# Side-chain edits in a minibinder against a helix-hairpin-helix protein

The target, a helix-hairpin-helix domain-containing protein from the Rhizobium/Agrobacterium group, is modelled with this sequence: MHSRQPTKRSDLVIRSNLPGWLIKALRESGVKRLSRLQQMSDKEVLDLPGVGTRSLQIIRTALAPDQQMH

The starting design is a 77-residue minibinder: SSSYRFSPRSLRLINRRVDEIIRMLRAGEFDSEEDLALVEDGLDFLLERTGGYPETRRRVEAAKRALEAEKARRAAQ

Backbone model:
Amino acid sequence: MHSRQPTKRSDLVIRSNLPGWLIKALRESGVKRLSRLQQMSDKEVLDLPGVGTRSLQIIRTALAPDQQMH
Amino acid sequence: SSSYRFSPRSLRLINRRVDEIIRMLRAGEFDSEEDLALVEDGLDFLLERTGGYPETRRRVEAAKRALEAEKARRAAQ
Repeated sequence: MHSRQPTKRSDLVIRSNLPGWLIKALRESGVKRLSRLQQMSDKEVLDLPGVGTRSLQIIRTALAPDQQMH
Repeated sequence: SSSYRFSPRSLRLINRRVDEIIRMLRAGEFDSEEDLALVEDGLDFLLERTGGYPETRRRVEAAKRALEAEKARRAAQ
């Protein structure tokens, strides 16, 4: 079967591969898009209820490949 | 730094999230060890930031106790 190039990755937090608890915490805090999450400083992310340094590290790792796209 | 700029709305959101965590821990609703580790990390970070808010800090401490009890229950199985 010939496959086409996959569509671009979704910008929606709910469609990400982040851990389920983290998706819940982000969405309940009003953070629905990965692009918005990427623009937030570390302090802003850590201010989200239920988000600590391990969650921040997971977020930064998950978003790093997008910064290397042309 | 961990400045004390919690608005009343922010404190309400923190309190509700922590109360929900306690309920979920007591009900055994966390299915993965990764989610428990993320919860622990978040609670530890809140302990560092809520020193100026005794009622919120007490909630976070209660959630830490619930987390330790759940860890002990799983270790005993």

The site on the target includes a helical stretch bearing Trp21, Lys24 and Glu28, a loop from Pro49 to Gly52, and the helix that begins at Thr53 and Arg54. The binder meets it mainly with its first two helices. All structures and effects on binding described here are computed, and none is measured.

## 1. Asp41Pro

As a variant of the starting design, Asp41Pro is predicted to be a far weaker binder. Asp41, in the binder's second helix, lies against target Gly52, Thr53 and Arg54 and hydrogen-bonds to the backbone of the latter two. A carboxylate suits the exposed amide groups at the start of a helix. Proline cannot replace it and may also distort the binder's own helix, and the mutant has no reliable placement.

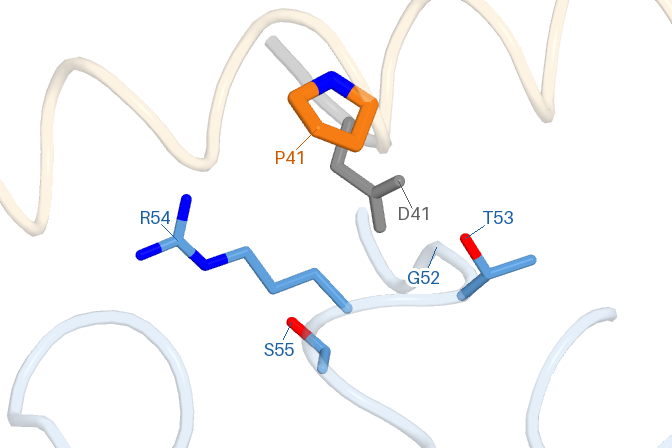
Asp41Pro, overlaid on the earlier design's pose, beside target Gly52, Thr53, Arg54 and Ser55, with the old side chain gray, the new one orange and target residues blue. Here and below, any dashes link polar atoms that lie close in one sampled model; some don't hold up in repeat predictions, and the text doesn't count them.

## 2. Arg17Tyr

Following Arg17Tyr, the complex shows essentially unchanged predicted binding. Arg17, in the binder's first helix, touches target Trp21, Ala25 and Pro49 and forms a salt bridge with Glu28. Tyrosine loses the bridge but keeps the other contacts and adds Gly50, while binder Leu38 trades target Pro19 for Trp21. The charge appears dispensable here. The starting design is retained.

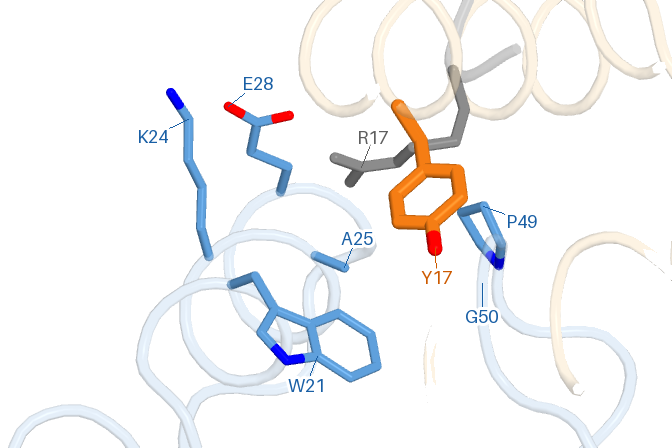
Arg17Tyr among target Trp21, Lys24, Ala25, Glu28, Pro49 and Gly50.

## 3. Arg49Ala

If Arg49Ala is made, binding is likely to be poorer. Arg49, in the binder's second helix, forms a salt bridge with target Asp47, whereas alanine makes no lasting contact. Binder Asp35 and Asp41 gain hydrogen bonds to the backbone of target Trp21 and Ser55, respectively, but these apparently do not make up for the lost charge pair.

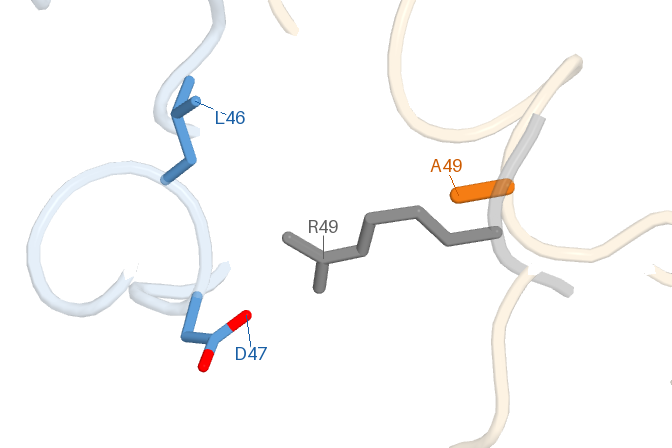
Arg49Ala near target Leu46 and Asp47.

## 4. Phe30Leu

The predicted outcome of Phe30Leu is a setback. Phe30 sits in the loop between the binder's first two helices and rests against target Trp21. Leucine keeps this contact, so the contacts alone do not explain the result. An aromatic ring may cover the indole better than a smaller aliphatic group does.

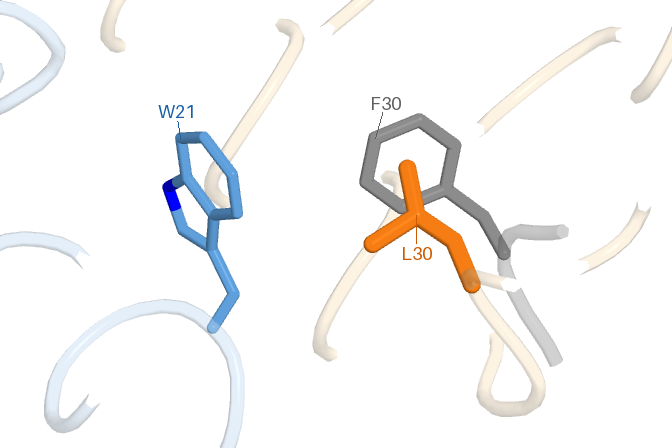
Phe30Leu beside target Trp21.

## 5. Asp35Trp

Asp35Trp is computed to be strongly unfavorable. Asp35, early in the binder's second helix, lies against target Trp21, and with tryptophan in its place the complex cannot be modelled with confidence. The large ring may crowd the site, and it lacks the carboxylate that could accept a hydrogen bond from the nearby target backbone.

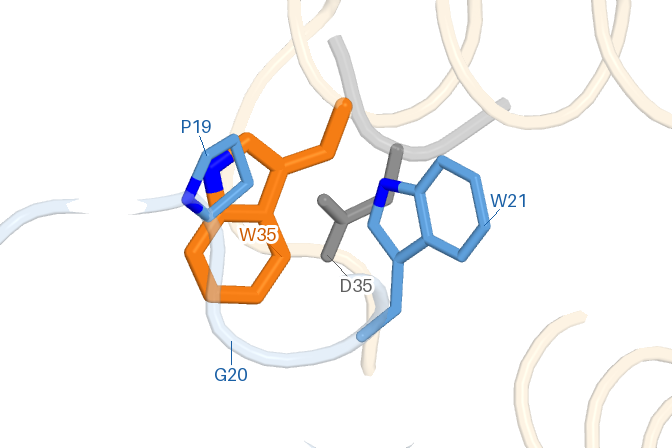
Asp35Trp near target Pro19, Gly20 and Trp21.

## 6. Met24Gly

Relative to the starting design, Met24Gly is expected to be a much weaker binder. Met24, in the binder's first helix, only grazes target Trp21, yet the mutant has no dependable binding mode. So marginal a contact hardly explains the loss. Glycine may instead destabilize the helix or remove support from neighboring interface residues.

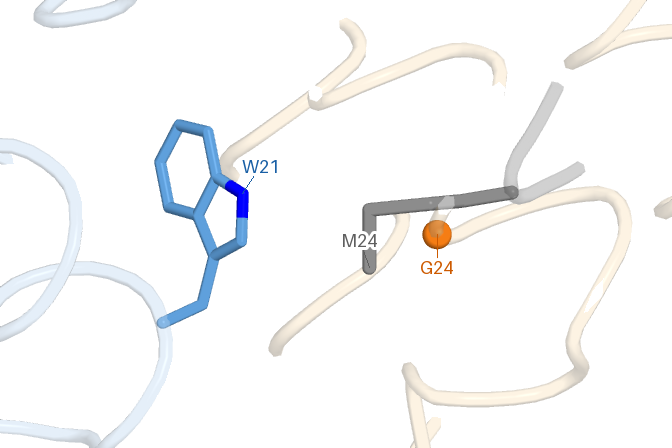
Met24Gly near target Trp21.

## 7. Phe45Trp

Following Phe45Trp, predicted binding is severely impaired. Phe45, in the binder's second helix, lies against target Leu46 and Gly52, where the absence of a glycine side chain lets a flat ring approach the backbone. Tryptophan leaves the binder's position uncertain, perhaps because its larger ring does not fit the same space.

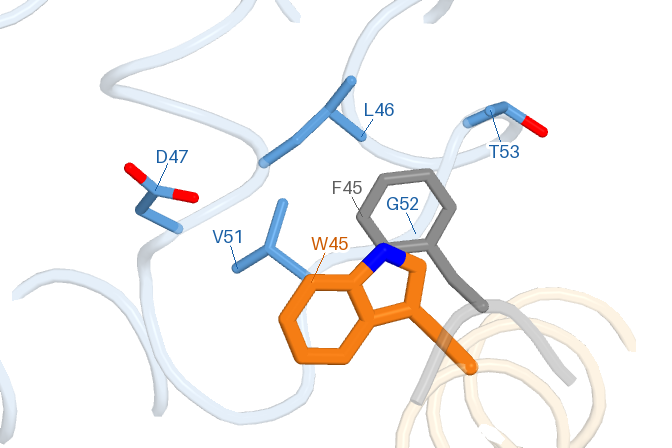
Phe45Trp beside target Leu46, Asp47, Val51, Gly52 and Thr53.

## 8. Leu38Phe

With Leu38Phe, binding is likely to be far poorer. Leu38, in the binder's second helix, nestles among target Pro19, Arg54 and Ile58. Phenylalanine is also hydrophobic, but the mutant yields no trustworthy complex. This recess probably suits a branched aliphatic group better than a longer, rigid ring.

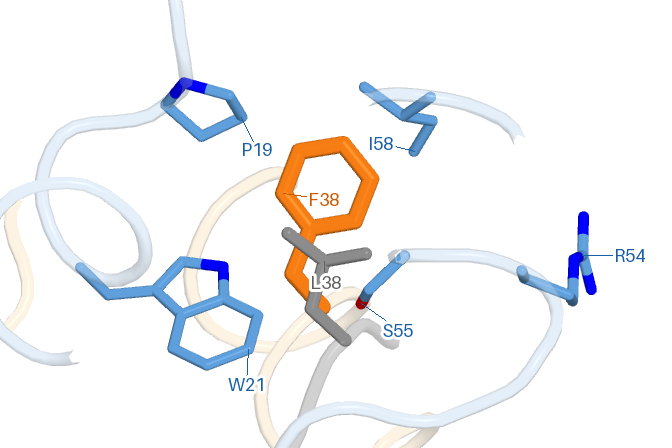
Leu38Phe among target Pro19, Trp21, Arg54, Ser55 and Ile58.

## 9. Asp41Glu

Asp41Glu amounts to a major predicted setback. Glutamate preserves the charge with which binder Asp41 meets the backbone of target Thr53 and Arg54, yet no reliable arrangement emerges. One extra methylene probably displaces the carboxylate from the amides. Together with the proline result, this suggests that the position needs an acceptor at a precise distance.

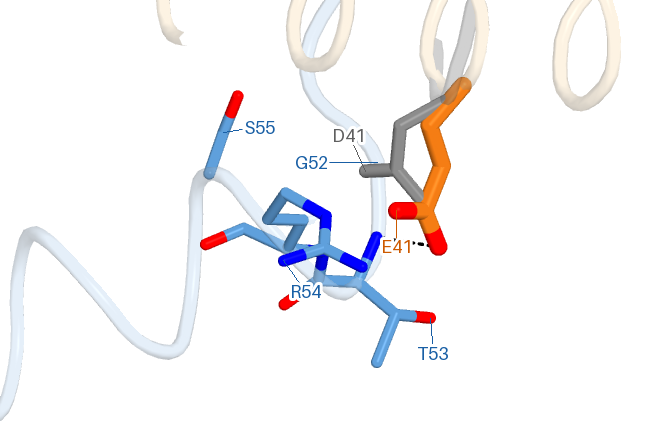
Asp41Glu beside target Gly52, Thr53, Arg54 and Ser55.

## 10. Ala37Val

Ala37Val is predicted to be favorable. Ala37, in the binder's second helix, scarcely reaches target Arg54, whereas valine packs against it. The long arginine side chain offers nonpolar surface as well as charge, and the added methyl groups plausibly fill a gap beside it. This mutant becomes the best design so far, and Val37 is carried forward.

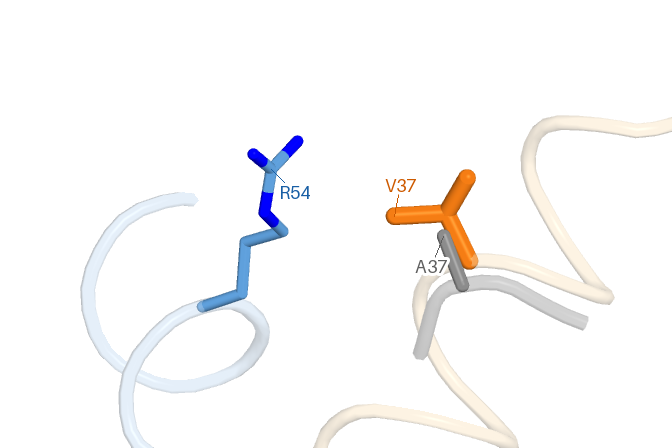
Ala37Val beside target Arg54.

## 11. Glu33Asp

As a variant of the best design so far, Glu33Asp is predicted to be an about equally effective binder. Neither residue, near the start of the binder's second helix, makes a persistent target contact, which fits the indifference to side-chain length. Binder Arg49 loses a hydrogen bond to the backbone of target Leu46 at no evident cost. The edit is not kept.

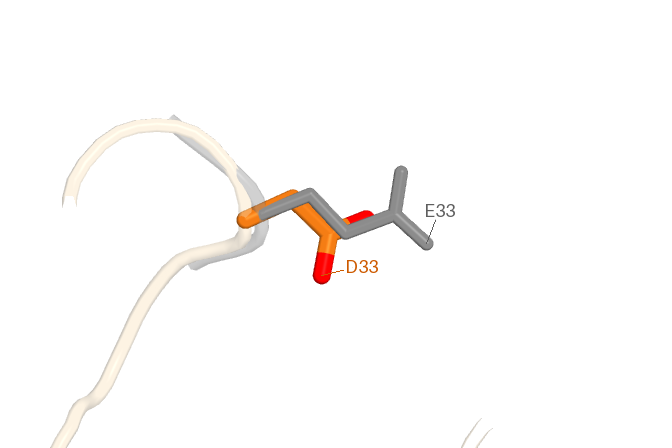
Glu33Asp, with no target residue close enough to be drawn.

## 12. Phe30Glu

After Phe30Glu, the complex shows greatly impaired predicted binding. The edit replaces the binder's loop ring, which lies against target Trp21, with a carboxylate, and the model no longer places the binder convincingly. The milder loss with leucine suggests that nonpolar character is the first requirement here and aromatic shape a further benefit.

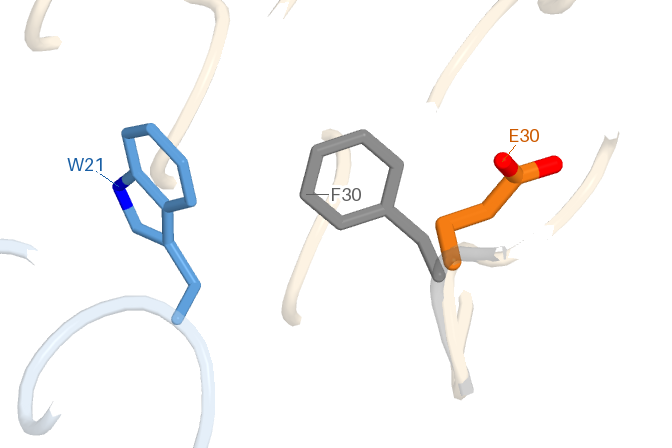
Phe30Glu beside target Trp21.

## 13. Arg17Val

If Arg17Val is made, binding is likely to be far better. In the best design so far, binder Arg17 touches target Ala25 and Pro49, hydrogen-bonds to their backbones and to Ser29, and pairs with Glu28. Valine gives up these polar interactions and sits against Trp21, Glu28 and Pro49. Binder Leu13 also gains contact with target Ser29 and Pro49, and binder Asp41 adds a hydrogen bond to the backbone of Gly52.

A compact nonpolar side chain may let the helix settle more closely, which bulky tyrosine would not allow, although tyrosine was tested without Val37. Val17 is carried forward with Val37.

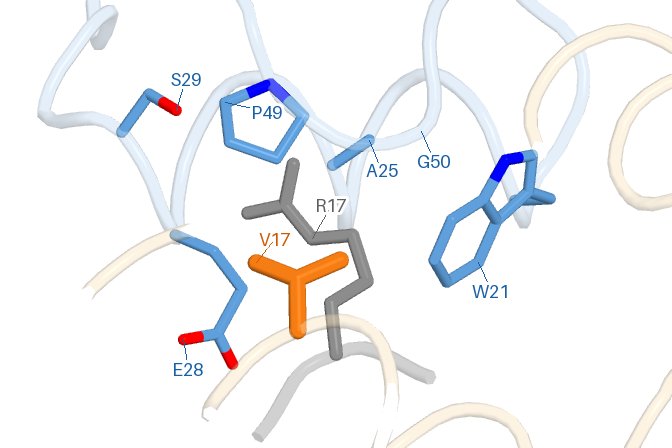
Arg17Val among target Trp21, Ala25, Glu28, Ser29, Pro49 and Gly50.

## 14. Val39Gln

For Val39Gln, the prediction is a large setback. Val39, in the binder's second helix, is one of the nonpolar residues around target Trp21. With glutamine, the binder has no credible position on the target. A longer, polar side chain probably fits poorly against the indole and is costly to bury.

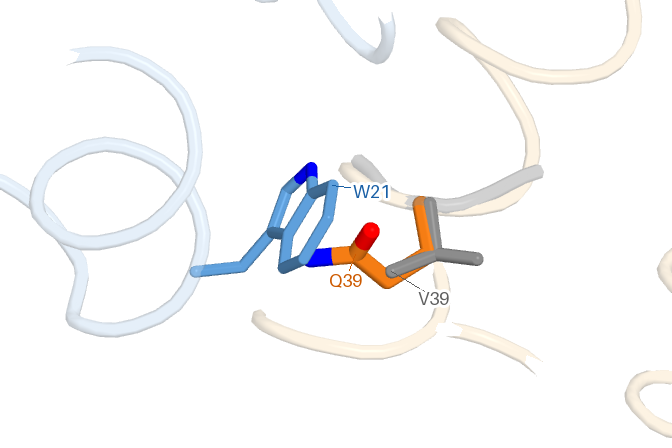
Val39Gln, overlaid on the earlier design's pose, beside target Trp21.

## 15. Asp41Thr

Asp41Thr is computed to be highly unfavorable. In the best design so far, binder Asp41 hydrogen-bonds to the target backbone at Gly52, Thr53, Arg54 and Ser55. Threonine makes no sustained target contact, and the binder adopts a different pose. A neutral hydroxyl presumably cannot reproduce this network. As with proline and glutamate, the result points to a need for both the charge and the reach of aspartate.

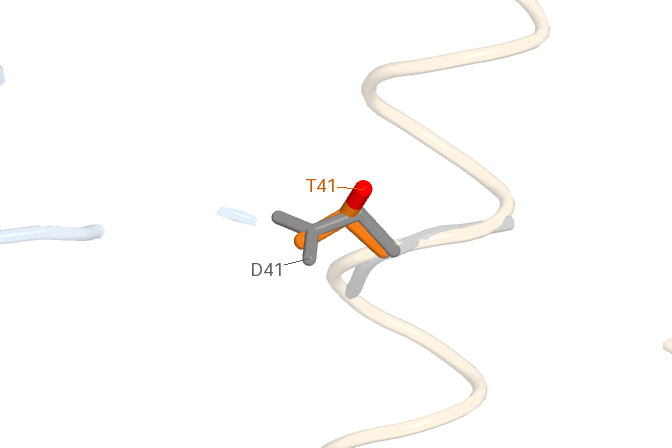
Asp41Thr, with the old binder overlaid on the new pose and no target residue close enough to be drawn.

## 16. Asp35Val

Against the best design so far, Asp35Val is predicted to be a far weaker binder. Binder Asp35 here both touches target Trp21 and hydrogen-bonds to its backbone. Valine cannot accept that bond, and the modelled complex becomes unreliable. Since a small and a large hydrophobic replacement both fare badly, the loss of the carboxylate is a likelier common cause than bulk.

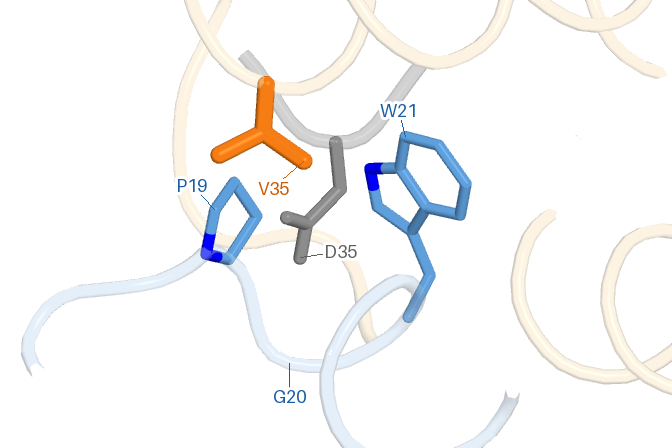
Asp35Val near target Pro19, Gly20 and Trp21.

## The final design and the requirements of the site

The best design overall is Arg17Val/Ala37Val, which has a confidently modelled interface and is predicted to bind far better than the starting design: SSSYRFSPRSLRLINRVVDEIIRMLRAGEFDSEEDLVLVEDGLDFLLERTGGYPETRRRVEAAKRALEAEKARRAAQ

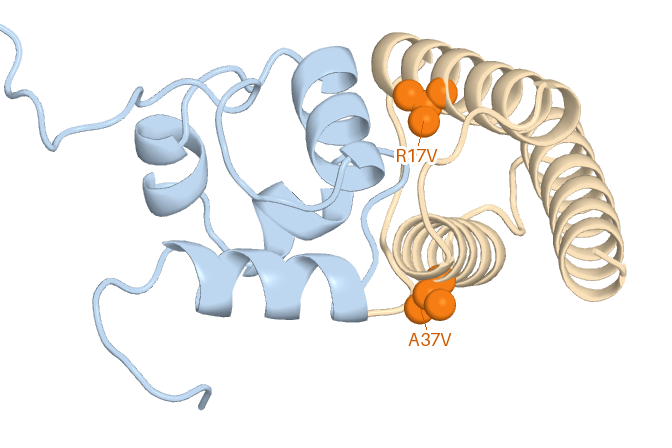
The final complex, with the target pale blue, the binder pale orange and the side chains of Arg17Val/Ala37Val as orange spheres.

The predictions favor a binder that surrounds target Trp21 with nonpolar side chains: an aromatic ring at binder position 30 and compact valines at 17 and 39, alongside the untested Ile21. They also favor two aspartates that bond to the target backbone, Asp41 along Gly52 to Ser55 and Asp35 at Trp21. Binder Leu38 and Phe45 appear well sized for their sites, valine at 37 adds packing against target Arg54, and Met24 is worth preserving, possibly for structural reasons.

Salt bridges seem unequal in value. The predictions favor keeping binder Arg49 opposite target Asp47, but not an arginine at 17, and target Glu28 pairs with binder Arg16 in the final model. They argue against larger rings at 38 and 45, polar residues at 30 and 39, glycine at 24, hydrophobic residues at 35, and replacing Asp41, even with glutamate.